Student: The target is a CPXCG motif-containing cysteine-rich protein from Eubacteriales: MIKLSSKVQCPYCGENFIVSCNDYVIDESSYEREMGEEIEYTIECEEYACPVCHRHFIFSGSIWEYPVGCENHNEIIVKPYEDYTDIE

The starting nanobody, numbered sequentially, is: QVQLQESGGGVVGPGGSLRLACAFSGRSADNYIVAWFRQTPGEERDFVAAIHWAGPQTSYGDFVEGRFTITRDNAKNTVNLQMNFLKPEDTADYYCAAVEINPNHDAPDYWGQGTQVTVSS

Tutor: All structures and binding changes here come from a prediction model's assessment of each interface, not from measurement.

Student: Is the I101->V/N102->R mutant predicted to bind more tightly than the starting design?

Tutor: No, far less tightly. The binder's N102, in CDR3, hydrogen-bonds to target N72 and H73, which I101 only grazes. The mutant has no reliable pose, so contacts cannot explain the drop.

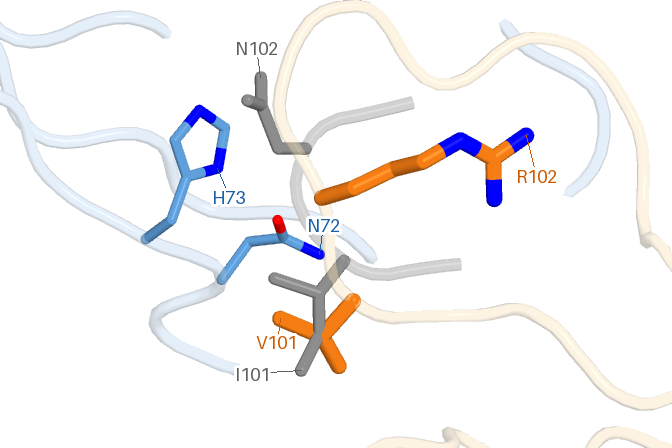
I101->V/N102->R near target N72 and H73, with old side chains gray, new ones orange and target residues blue. Each close-up shows one of several predicted models, with close polar atoms joined by dashes; a bond that most other predictions lack is treated as absent in the text.

Student: Is V99->T/P108->K favourable or unfavourable for predicted binding?

Tutor: Favourable, and it becomes the incumbent. V99 rests against target M35, Y66 and P67; threonine, similarly shaped but polar, keeps M35 and Y66. Neither residue at 108 makes steady contact, and backbone hydrogen bonds to target N72 and R33 disappear, leaving the gain unexplained.

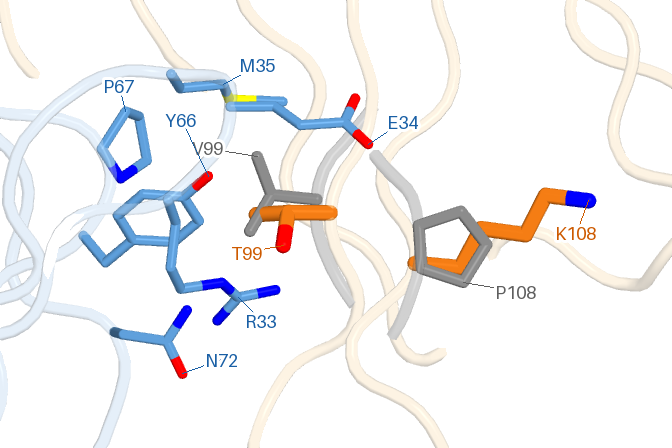
V99->T/P108->K with target R33, E34, M35, Y66, P67 and N72.

Student: Would S59->W/D109->Q be expected to bind less well than the incumbent?

Tutor: Yes, much less well. In CDR3, D109 forms a salt bridge with target R33, hydrogen-bonds to Y66 and packs against E34 and M35. Neutral glutamine loses the bridge and M35. In CDR2, tryptophan adds packing on target G69, but binder I33 and A50 lose target C70. Either swap could be responsible.

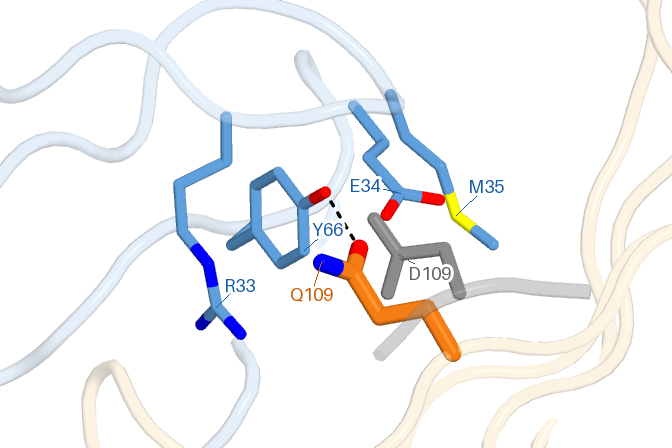
D109->Q with target R33, E34, M35 and Y66.

Student: Does S59->T/A97->L enhance modelled binding?

Tutor: No, it is greatly diminished. S59 hydrogen-bonds to the target's G69 backbone and touches C70, while A97 sits against target M35. Both larger replacements hardly reach those partners, suggesting that added bulk unseats the binder.

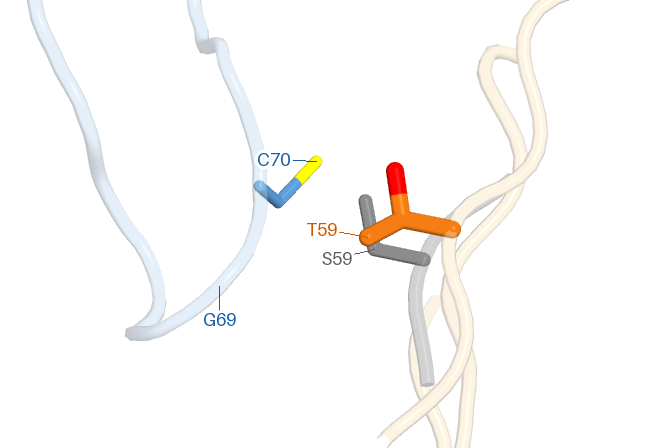
S59->T beside target G69 and C70.

Student: Is S59->A/N102->R predicted to bind more tightly than the incumbent?

Tutor: Yes, more tightly, and both swaps carry forward. Arginine retains asparagine's backbone hydrogen bond to target N72 and its packing on H73, and reaches E75 for a salt bridge, a plausible source of the gain. Alanine keeps target C70 while giving up the G69 bond.

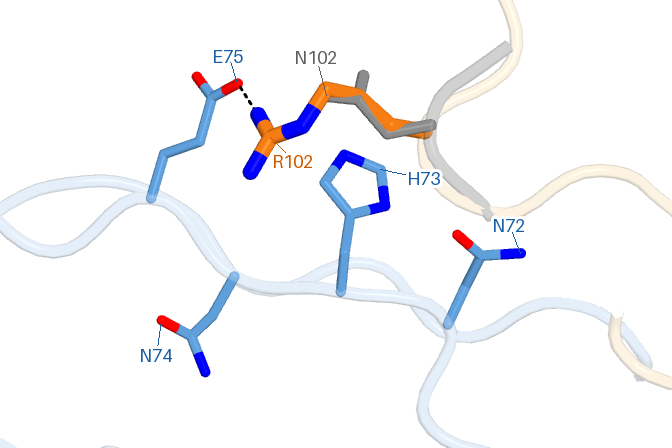
N102->R with target N72, H73, N74 and E75.

Student: How does A98->I/I101->L look for predicted binding?

Tutor: Unfavourable. Position 98 only brushes target M35 before and after. Leucine packs more closely on target N72, but binder R102 loses its salt bridge, E100 its backbone bond to N72, and A97 its M35 contact. CDR3 may have shifted.

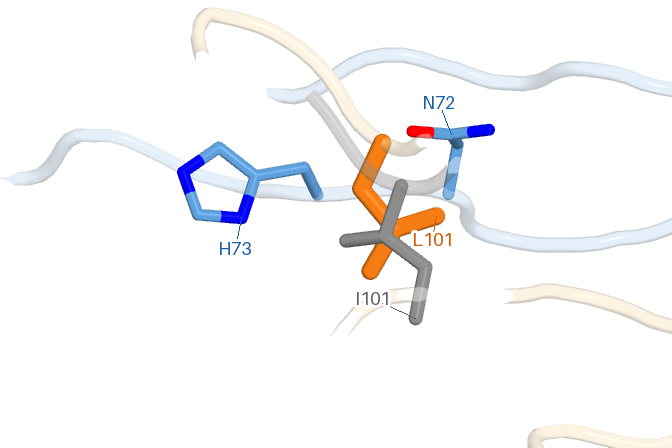
I101->L near target N72 and H73.

Student: Would T99->V/D109->N bind less well in the model?

Tutor: Yes, less well. Valine regains target P67, and asparagine hydrogen-bonds to E34 and Y66, but the salt bridge to target R33 goes. Asparagine is nearly aspartate's shape, which points to the charge, although the valine could contribute.

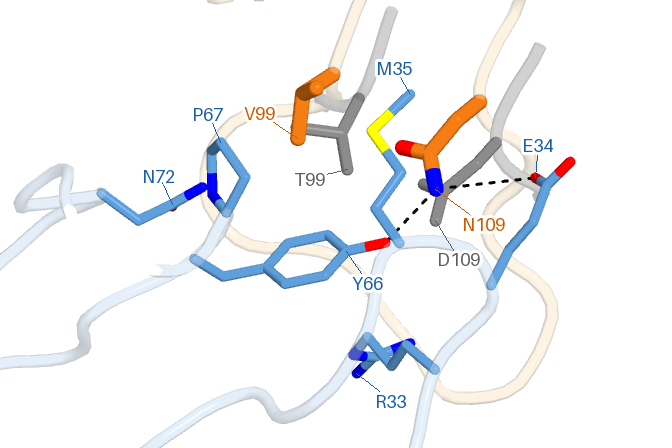
T99->V/D109->N with target R33, E34, M35, Y66, P67 and N72.

Student: Is predicted binding enhanced by A98->S/D109->E?

Tutor: No, it is essentially unaltered, so the incumbent stays. Serine remains marginal to target M35. Glutamate reproduces aspartate's contacts, including the bridge to target R33, suggesting that either acid serves, even beside the target's negative E34.

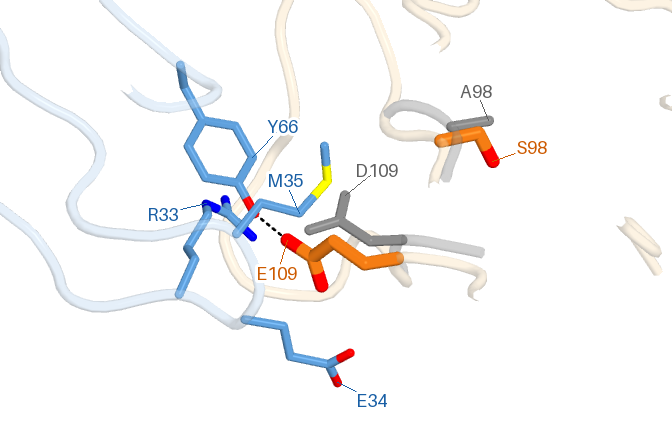
A98->S/D109->E with target R33, E34, M35 and Y66.

Student: Should A97->L/D109->Y bind more tightly, by prediction?

Tutor: No, far less tightly. It enlarges a small residue against target M35 and removes the acid facing target R33. Crowding and lost charge are both plausible, but no dependable pose emerges to distinguish them.

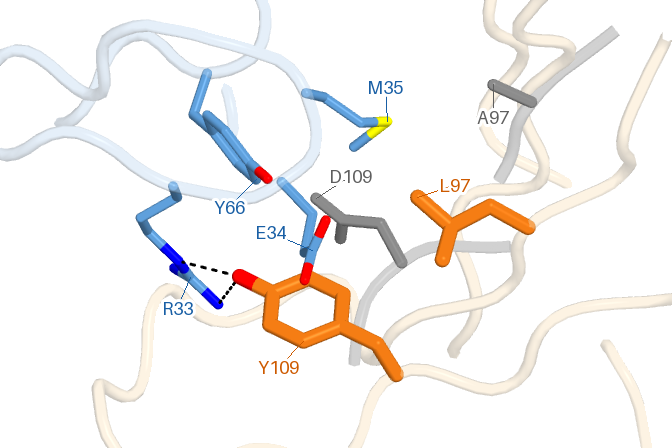
A97->L/D109->Y near target R33, E34, M35 and Y66.

Student: Do the predictions make T99->W/R102->H favourable or unfavourable?

Tutor: Strongly unfavourable. Tryptophan adds target P67 to threonine's contacts, but binder A97 loses M35 and binder I33 loses C70, perhaps through crowding. Histidine, shorter than arginine and mostly neutral, only skims target N72 and loses H73 and E75.

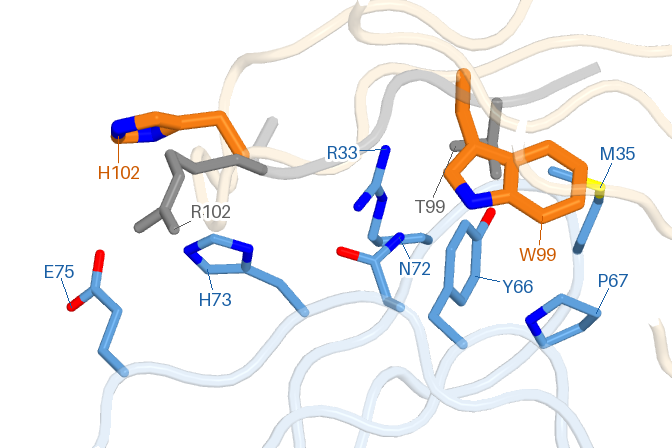
T99->W/R102->H with target R33, M35, Y66, P67, N72, H73 and E75.

Student: Is R102->Y/D109->S expected to bind less well?

Tutor: Yes, much less well. Tyrosine keeps only the backbone bond to target N72. Serine still hydrogen-bonds to target Y66, but the salt bridges to E75 and R33 both vanish. New hydrogen bonds from binder H105 and A107 apparently cannot compensate.

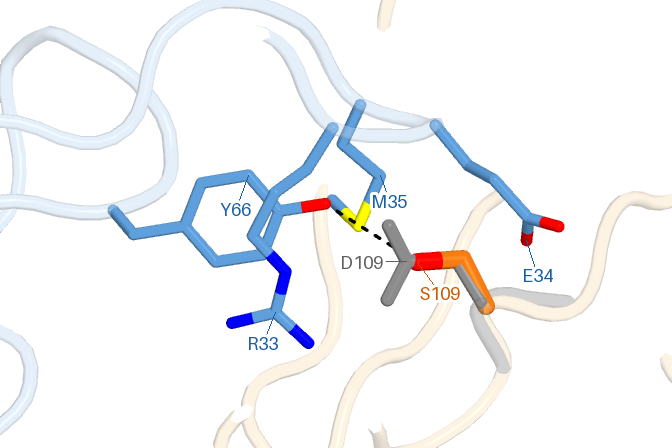
D109->S with target R33, E34, M35 and Y66.

Student: Does the model show enhanced binding for A35->M/R102->L?

Tutor: No, it is sharply diminished. The binder's A35, in CDR1, scarcely reaches target P67; methionine packs against both P67 and target M35, while binder T99 loses M35. Leucine cannot pair with target E75, loses the N72 bond and merely brushes H73.

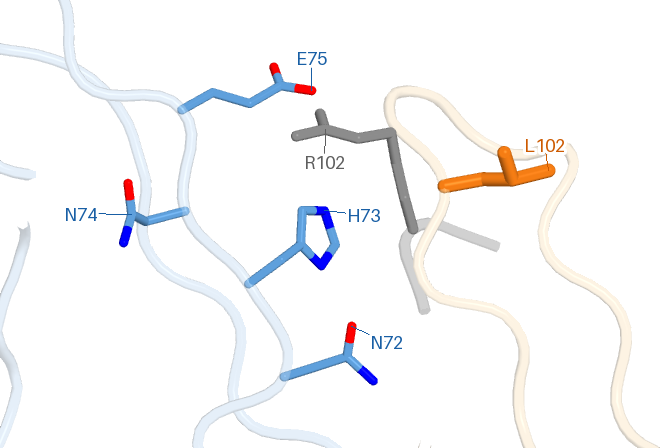
R102->L with target N72, H73, N74 and E75.

Student: Is tighter binding predicted for I33->Y/A50->I?

Tutor: No, far weaker. Both binder residues originally lie against target C70, and both replacements add P67. Tyrosine also hydrogen-bonds to the target's E71 backbone, but leaves N72, and binder H52 loses its own hold on E71 and N72. The larger residues seem to displace useful contacts.

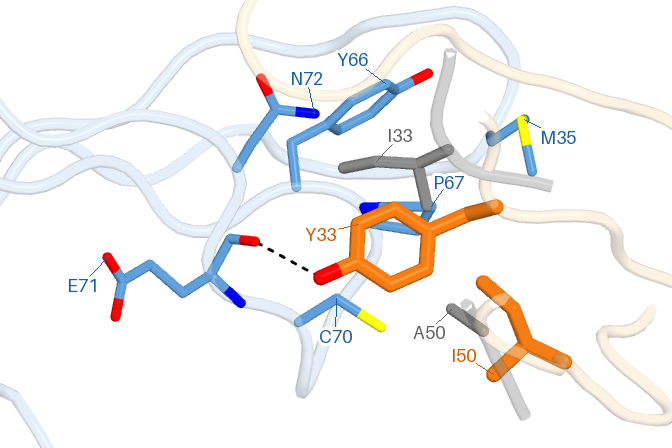
I33->Y/A50->I with target M35, Y66, P67, C70, E71 and N72.

Student: Which way does I33->R/R102->K move predicted binding?

Tutor: In the unfavourable direction. The new arginine adds packing on target P67 and hydrogen bonds to the E71 and N72 backbone. Lysine makes a backbone bond to target H73 but loses N72 and the E75 bridge, so positive charge alone may not suffice at 102.

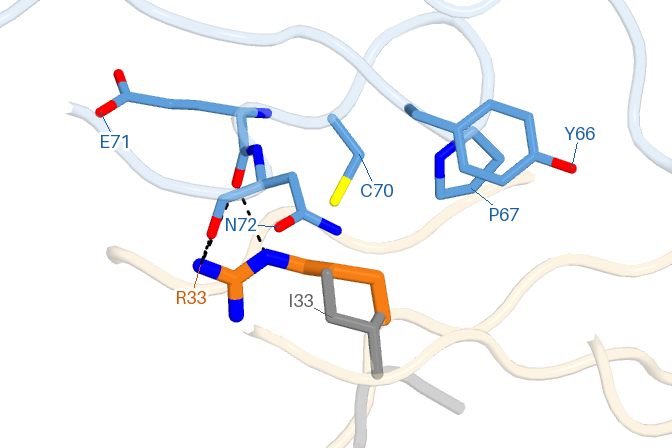
Binder I33->R with target Y66, P67, C70, E71 and N72.

Student: Would I101->V/D106->P be expected to bind less well?

Tutor: No, it should bind better, and it becomes the incumbent. Valine, like isoleucine, only grazes target N72 and H73, and 106 has no steady contact either way. However, binder T99 now hydrogen-bonds to target R33, and R102 to the N74 backbone. Proline may stiffen the loop helpfully, though neither swap is isolated. This design includes V101 and R102, so that pair's earlier failure appears to depend on context.

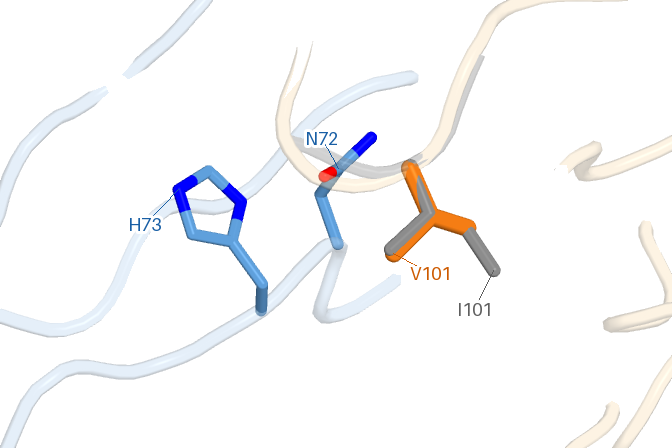
I101->V near target N72 and H73.

Student: Is computed binding enhanced by V101->Y/R102->T?

Tutor: No, it falls steeply. Tyrosine gains packing on target N72, but short threonine barely reaches H73 and gives up arginine's bonds to N72, N74 and E75, probably the greater cost.

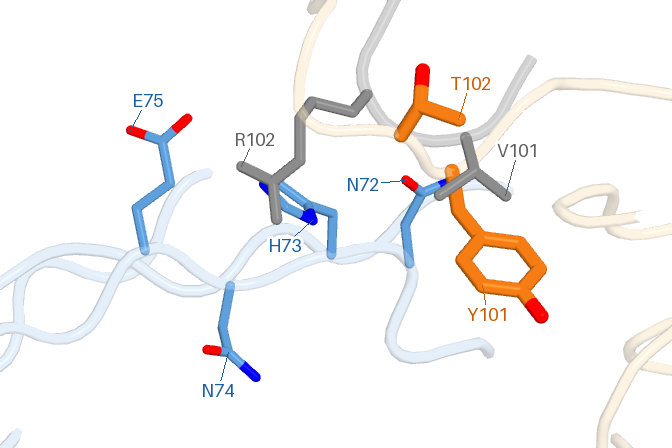
V101->Y/R102->T with target N72, H73, N74 and E75.

Student: Does I33->Y/D109->F bind more tightly in the predictions?

Tutor: No, much less tightly. Binder I33 fits against target P67, C70 and N72, and phenylalanine cannot supply D109's charge or side-chain hydrogen bonding. Without a credible pose, the cause stays uncertain.

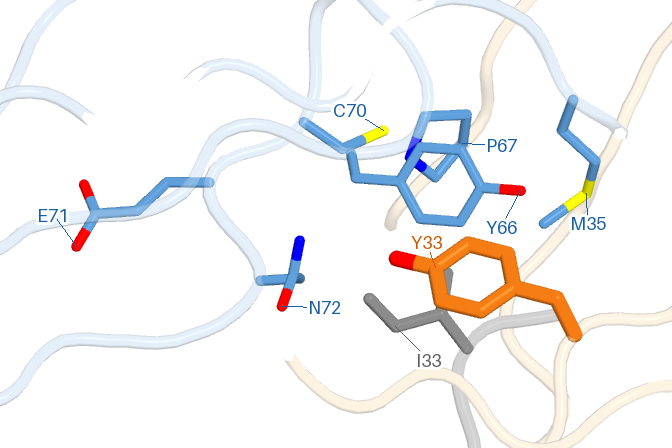
Binder I33->Y near target M35, Y66, P67, C70, E71 and N72.

Student: Is R102->I/P103->A predicted to be favourable or unfavourable?

Tutor: Very unfavourable. Position 103 is peripheral with either residue. Isoleucine only skirts target N72 and H73, losing arginine's polar contacts, and a new backbone bond from binder V101 to H73 seems a poor substitute.

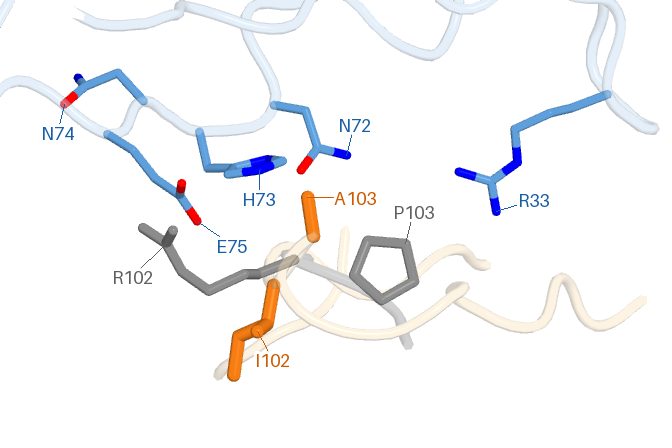
R102->I/P103->A with target R33, N72, H73, N74 and E75.

Student: Which design is best overall?

Tutor: The one carrying S59->A/V99->T/I101->V/N102->R/D106->P/P108->K. It is predicted to bind far better than the start, with moderate confidence in the interface: QVQLQESGGGVVGPGGSLRLACAFSGRSADNYIVAWFRQTPGEERDFVAAIHWAGPQTAYGDFVEGRFTITRDNAKNTVNLQMNFLKPEDTADYYCAATEVRPNHPAKDYWGQGTQVTVSS

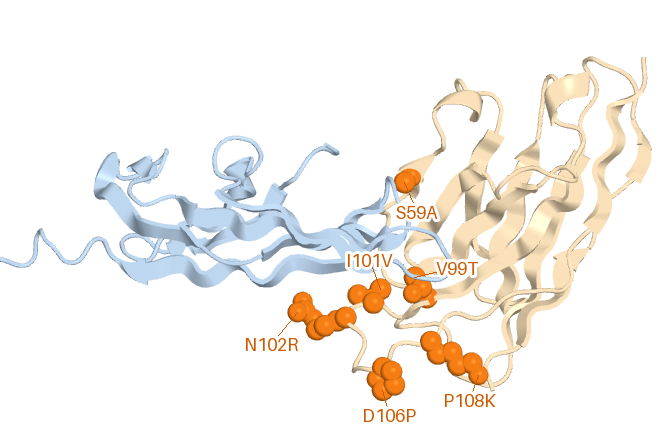
The final complex, target pale blue and binder pale orange, with changed side chains as orange spheres.

Student: What does this target want from a binder?

Tutor: The predictions favour a charged anchor on each side of a closely packed patch. Binder 109 needs an acid, aspartate or glutamate, to meet target R33 and Y66. Binder 102 does best as arginine, which runs along the target strand from N72 to E75.

Between them, target M35 is held by binder F37, A97, T99 and W111. Target P67 and C70 are covered by binder I33, F47, A50 and A59, with H52 bonding to the target's E71 backbone. The predictions favour keeping 35, 50, 59, 97 and 99 small, and 33 as isoleucine. Loop positions with little target contact, such as 101, 106 and 108, may help indirectly.

Avoid neutralising 109, replacing R102 or adding bulk to the packed patch, even when it creates new contacts. Since every mutant pairs its swaps, these preferences remain inferences from recurring patterns.